Nanobody design against a MarR family regulator from Actinoalloteichus

The target was a MarR family winged helix-turn-helix transcriptional regulator from Actinoalloteichus, possibly a single domain of it.

Target sequence: MPLDVAVGARAVSAEPWVMWETLIAAVQRWTVQPADALRNCHGISVYDYRLLRLLARAPQPMRKAIANTALDLPPRSLDHSVVRLADRGYLTVTGRGSGKRLALTDLGIEFLEAVVETLRSATADSLAGTSLAPGDRAVLISLLNRLRR

Starting nanobody, numbered sequentially along the chain: DVQLVESGGGLVNPGGSLRLSCAASGRTSGLLLMGWFRQAPGKEREFVVAITKRGRTFDAVSLEGRFTISRDNAKNTVYLQINSLRPEDTAVYYCASSYQIDVRTYLSPSLYAYWGQGTLVTVSS

Every structure here was predicted, and every verdict on binding was drawn from those models without any measurement.

The first candidate, R54Y+R56W+D102A, was strongly disfavored by the calculation relative to the starting design, the initial incumbent. In CDR2, Arg54 had formed a salt bridge with target Glu113, and Arg56 had rested against target Leu107. Asp102 in CDR3 had lain against target Arg88. With these charged side chains replaced, no reliable complex was predicted, and the loss could not be assigned to any one replacement.

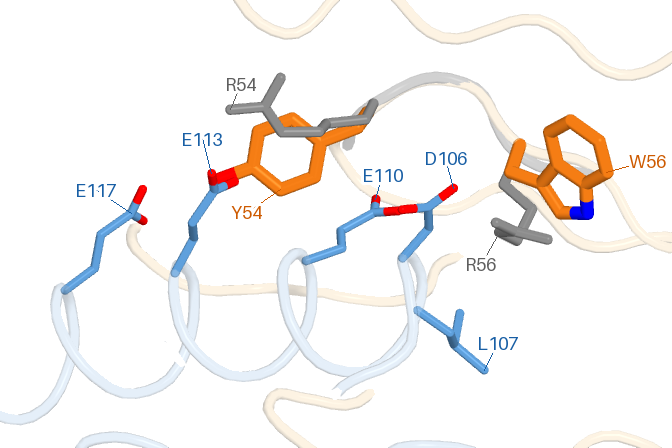
R54Y and R56W laid onto the earlier pose near target Leu107, Glu110 and Glu113, with old side chains gray, new ones orange and target residues blue. These views use one predicted model apiece and draw its polar contacts as dashes; the text goes by what most predictions agree on, which may be fewer bonds.

Y99S, in CDR3, was disfavored by the calculation. Tyr99 had packed against target Cys41 and His42, with a backbone hydrogen bond to His42. Serine could not cover the same surface, which may explain why the candidate found no dependable placement.

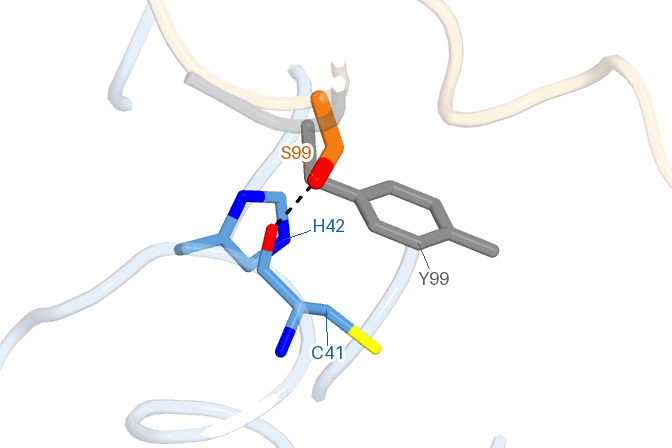
Y99S beside target Cys41 and His42.

The calculation disfavored G30Q, in CDR1. Gly30 had only grazed target His42, Ala114, Glu117 and Thr118, yet with glutamine the binding mode became uncertain. The position may have had little room for a side chain, or the loop may have needed glycine's flexibility.

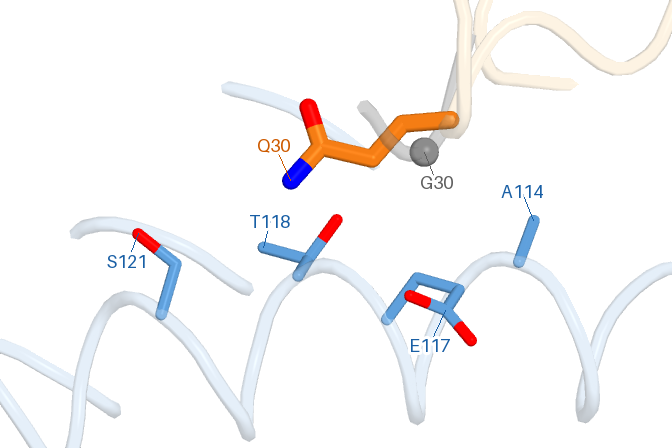
G30Q near target Ala114, Glu117 and Thr118.

With D102E the calculation was essentially indifferent, and the incumbent stayed. The longer acid kept the packing against target Arg88 and added a salt bridge to it. Other contacts shifted, and binder Lys53 lost its backbone hydrogen bond to target Glu110. The new charge pair brought no net predicted benefit.

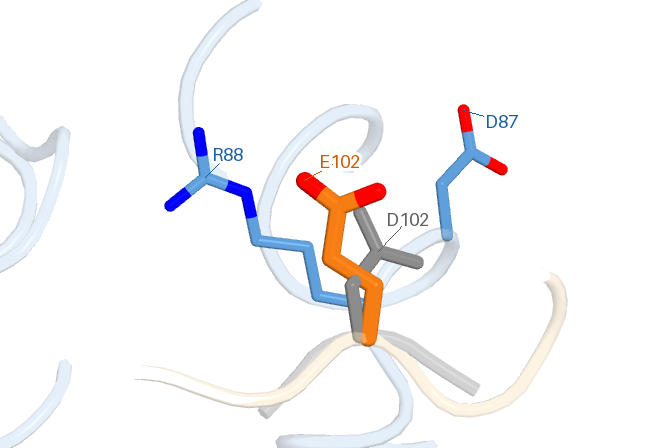
D102E next to target Asp87 and Arg88.

R54Y on its own was favored by the calculation and became the incumbent. Arginine's salt bridge to target Glu113 and backbone hydrogen bond to Glu110 disappeared. Tyrosine instead lay against both glutamates and hydrogen-bonded to Glu117 and the backbone of Ala114. Binder Ser29 and Lys53 gained contacts with target Glu117, while binder Leu32, Thr52 and Lys53 gave up some with Glu110. The ring and hydroxyl apparently suited this acidic helix by combining packing with hydrogen bonding.

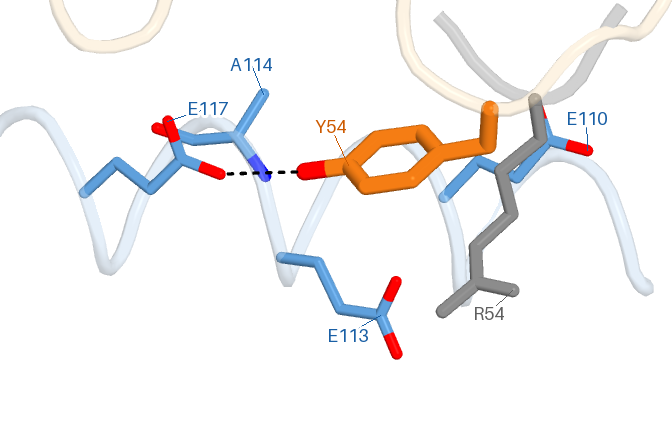
R54Y among target Glu110, Glu113, Ala114 and Glu117.

Q100F, in CDR3, was strongly favored by the calculation and was carried forward with Tyr54. Gln100 had packed against target His42 and hydrogen-bonded to Arg88. Phenylalanine gave up that bond, kept His42 and reached target Phe111. A nonpolar ring between these ring-bearing residues probably filled the site better than a flexible amide.

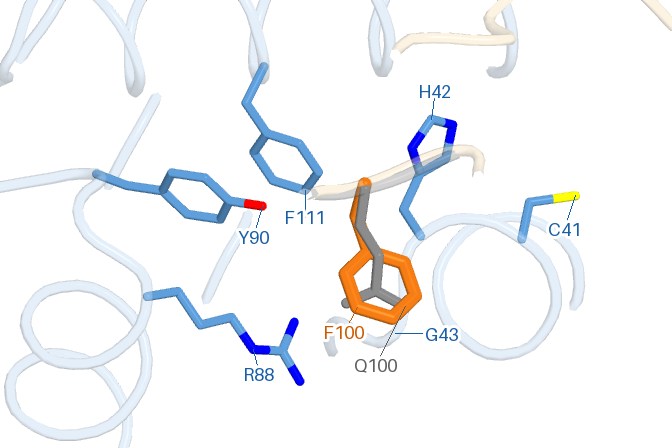
Q100F with target His42, Arg88, Tyr90 and Phe111.

Next came Y54R+F58W+I101L, which the calculation disfavored. Arg54 resumed its original contacts with target Glu110 and Glu113, at the expense of tyrosine's hydrogen bonds. Trp58 in CDR2 and Leu101 in CDR3 touched target Leu107 as their predecessors had, and the backbone bond from position 101 to target Tyr90 survived. Binder Gly30 and Lys53 lost contacts with target Glu117, as did binder Leu32 with Ala114. That loosening may have mattered, but no replacement was isolated.

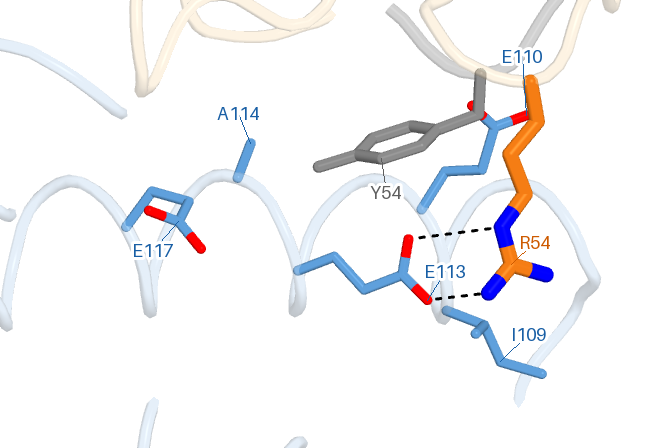
Y54R with target Glu110, Glu113, Ala114 and Glu117.

Y54R+Y99F+I101L was also disfavored by the calculation. Phe99 reproduced tyrosine's contacts with target Cys41 and His42, and Leu101 reproduced isoleucine's. The visible changes were again the exchange of Tyr54's contacts for arginine's and the loss of binder Lys53's packing against target Glu117. Since both this candidate and the previous one carried Y54R and I101L, either replacement could have been responsible.

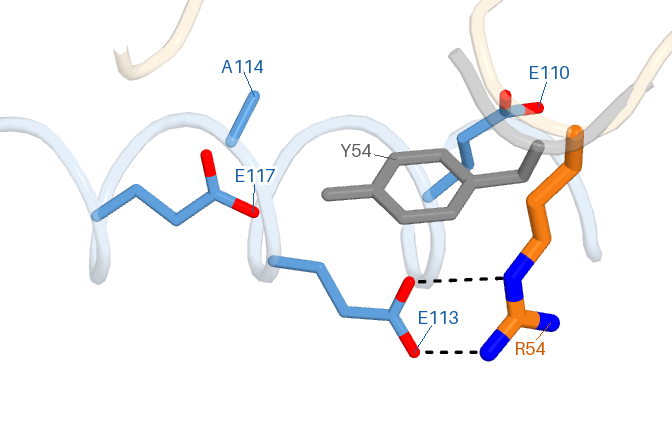
Y54R facing target Glu110, Glu113 and Glu117.

The calculation strongly disfavored S29V, in CDR1. Ser29 had sat at the fringe of the interface, near target Glu117 and Thr118, and with valine no credible complex emerged. Such light contact did not explain so large an effect, although removing a hydroxyl and adding a branch could have disturbed the loop.

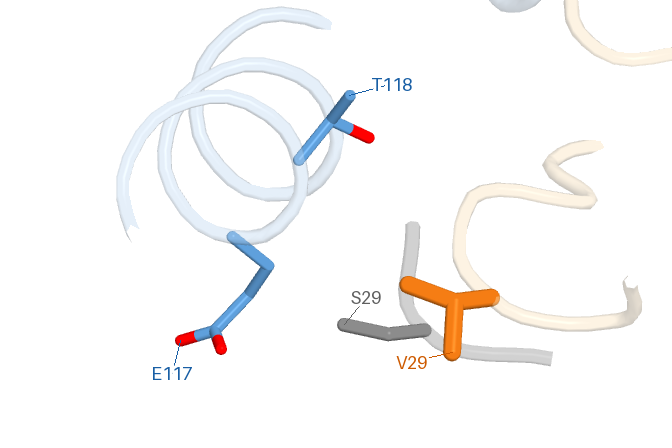
S29V near target Glu117 and Thr118.

L32F, also in CDR1, was heavily disfavored by the calculation. Leu32 had packed against target Phe111 and Ala114, whereas phenylalanine touched Leu107, Glu110 and Phe111 and left Ala114. Binder Tyr54 lost its hydrogen bond to the target's Ala114 backbone, and binder Gly30 and Lys53 lost contacts with target Glu117. In this setting the larger ring seemed to displace its neighbors from the helix.

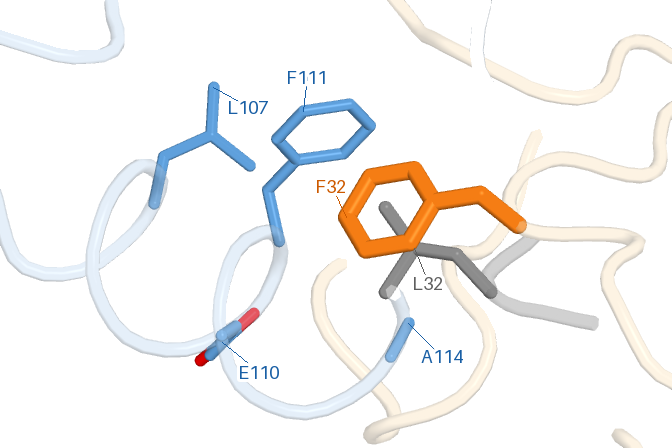
L32F against target Leu107, Glu110, Phe111 and Ala114.

L32F+Y54R+Y99F was favored by the calculation and became the incumbent, retaining Phe100. This time Phe32 covered target Leu107, Glu110 and Phe111 without leaving Ala114. Arg54 packed against target Glu110 and restored the salt bridge to Glu113, while Phe99 held target Cys41 and His42 as tyrosine had. Binder Lys53 stopped packing against target Glu117. One reading was that Phe32 and Tyr54 competed for space near target Ala114, and flexible arginine accommodated the ring. A contribution from Y99F could not be excluded.

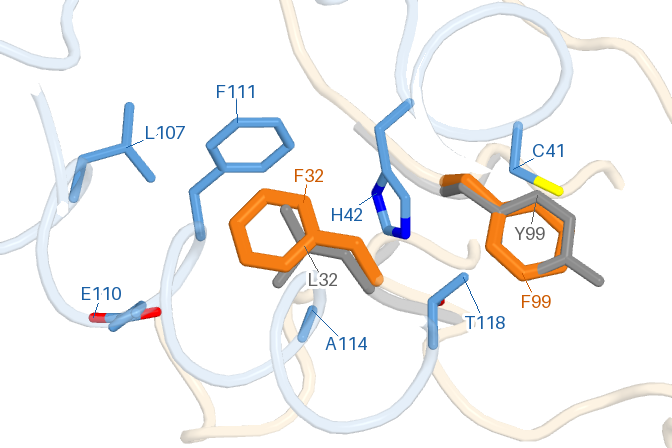
Y99F and L32F with target Cys41, His42, Leu107, Glu110, Phe111 and Ala114.

For G30F+R56N+D102R, the verdict of the calculation was strongly unfavorable. In the incumbent, Gly30 made a backbone hydrogen bond to target Glu117, Arg56 formed a salt bridge with Glu110, and Asp102 lay against Arg88. The candidate could not be placed reliably. Added bulk at 30, a lost charge at 56 and a positive charge facing target Arg88 were all plausible causes.

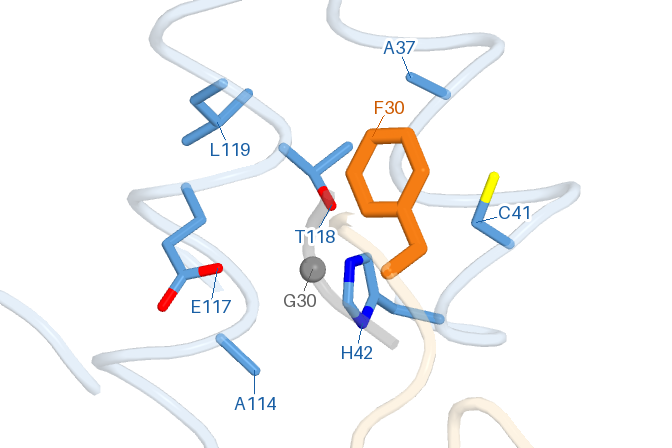
G30F laid onto the earlier pose near target His42, Ala114, Glu117 and Thr118.

T52K, in CDR2, was strongly disfavored by the calculation. Thr52 had hydrogen-bonded to target Glu110. Although lysine offered a complementary charge, the model settled on no trustworthy arrangement, suggesting that the long side chain did not fit where threonine had.

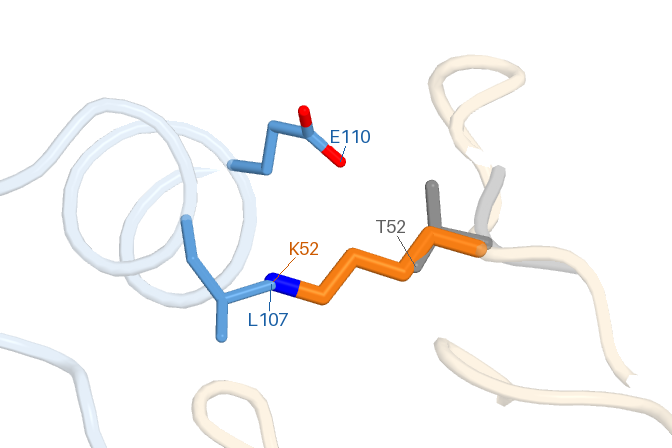
T52K laid onto the earlier pose beside target Leu107 and Glu110.

The calculation came down heavily against G30L+R56K+F99R. Leu30 touched target Cys41 and lost glycine's bond to Glu117, and Lys56 failed to keep arginine's salt bridge to Glu110. Arg99 still packed against target Cys41 and His42, but its hydrogen bonds went to the backbone of Arg39 and Asn40 instead of to His42. Binder Ser29 also left target Glu117, and binder Phe32 lost target Leu107 and Ala114. CDR1 appeared to have shifted, and new backbone bonds from binder Lys53 and Arg54 to target Glu110 did not compensate.

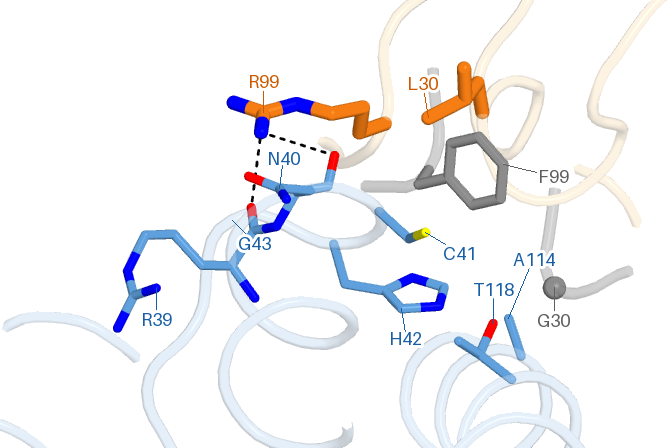
F99R and G30L around target Arg39, Asn40, Cys41 and His42.

T52R was strongly disfavored by the calculation. In place of threonine's hydrogen bond, Arg52 formed a salt bridge with target Glu110 and packed against Leu107. However, binder Arg56 lost its own bridge to that glutamate, binder Phe58 lost target Leu107, and binder Phe100 lost target Arg88. The arginine seemed to take over its neighbors' partners, consistent with a site too tight for either long basic residue.

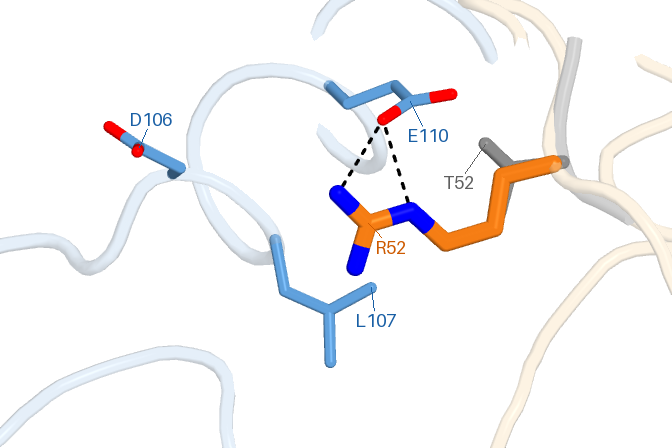
T52R with target Asp106, Leu107 and Glu110.

S29P+F32V+F99H was likewise strongly disfavored by the calculation, and yielded no dependable complex. Proline removed the serine that now hydrogen-bonded to the backbone of target Glu117. Valine shrank the side chain spanning target Leu107, Glu110, Phe111 and Ala114, and histidine put a more polar ring against Cys41 and His42. Any of these could have contributed.

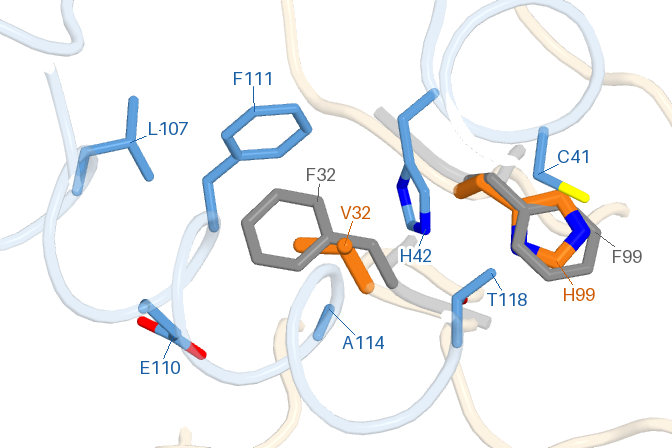
F99H and F32V near target Cys41, His42, Leu107, Phe111 and Ala114.

The calculation strongly disfavored R104P, in CDR3. Arg104 had packed against target Asp87 and formed a salt bridge with it, and with proline the binding mode was unresolved. Proline both removed the charge and constrained the backbone, so either effect could have been the cause.

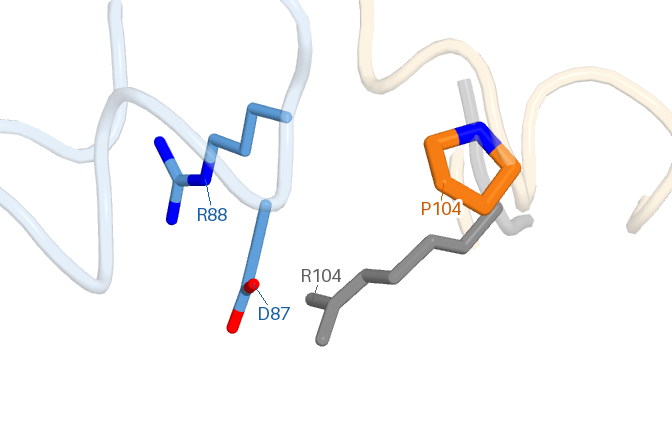
R104P laid onto the earlier pose by target Asp87 and Arg88.

The best design overall was the incumbent established by L32F+Y54R+Y99F. With position 54 back to arginine, it differed from the start by L32F+Y99F+Q100F. The calculation strongly favored it over the starting design and predicted its interface with confidence.

Final sequence: DVQLVESGGGLVNPGGSLRLSCAASGRTSGLFLMGWFRQAPGKEREFVVAITKRGRTFDAVSLEGRFTISRDNAKNTVYLQINSLRPEDTAVYYCASSFFIDVRTYLSPSLYAYWGQGTLVTVSS

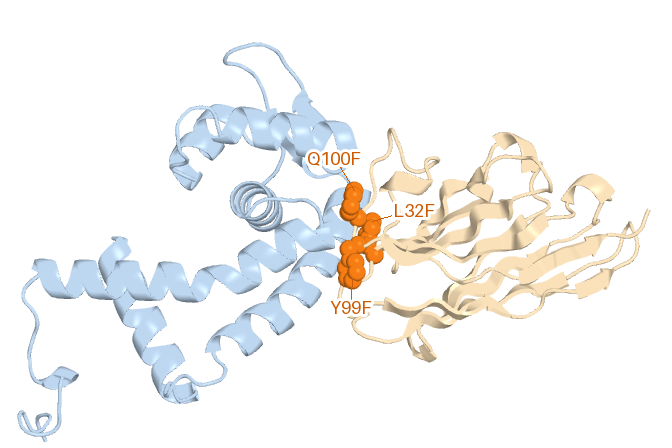
The final complex, with the target pale blue, the binder pale orange and side chains that differ from the start as orange spheres.

The predictions favored a binder with aromatic rings over the target's Cys41, His42 and Phe111. The clearest gain came from phenylalanine at binder position 100, while position 99 accepted tyrosine or phenylalanine but not serine. Positions 32 and 54 were best chosen together: Leu32 suited Tyr54, and Phe32 was favored only alongside Arg54 and Phe99.

Along the target's acidic helix, the preferred model paired binder Lys53, Arg54 and Arg56 with Glu117, Glu113 and Glu110, respectively, and kept a short, polar Thr52 beside Glu110. Binder Phe58 and Ile101 covered target Leu107. In CDR3, Ile101 and Val103 made backbone bonds to target Tyr90 and Arg88, position 102 accepted either acid beside Arg88, and Arg104 paired with target Asp87. The predictions argued against replacing the binder's small Ser29 and Gly30 with bulkier residues, placing lysine or arginine at 52, or putting proline at 104. An added salt bridge was not enough to improve predicted binding when neighboring contacts were lost.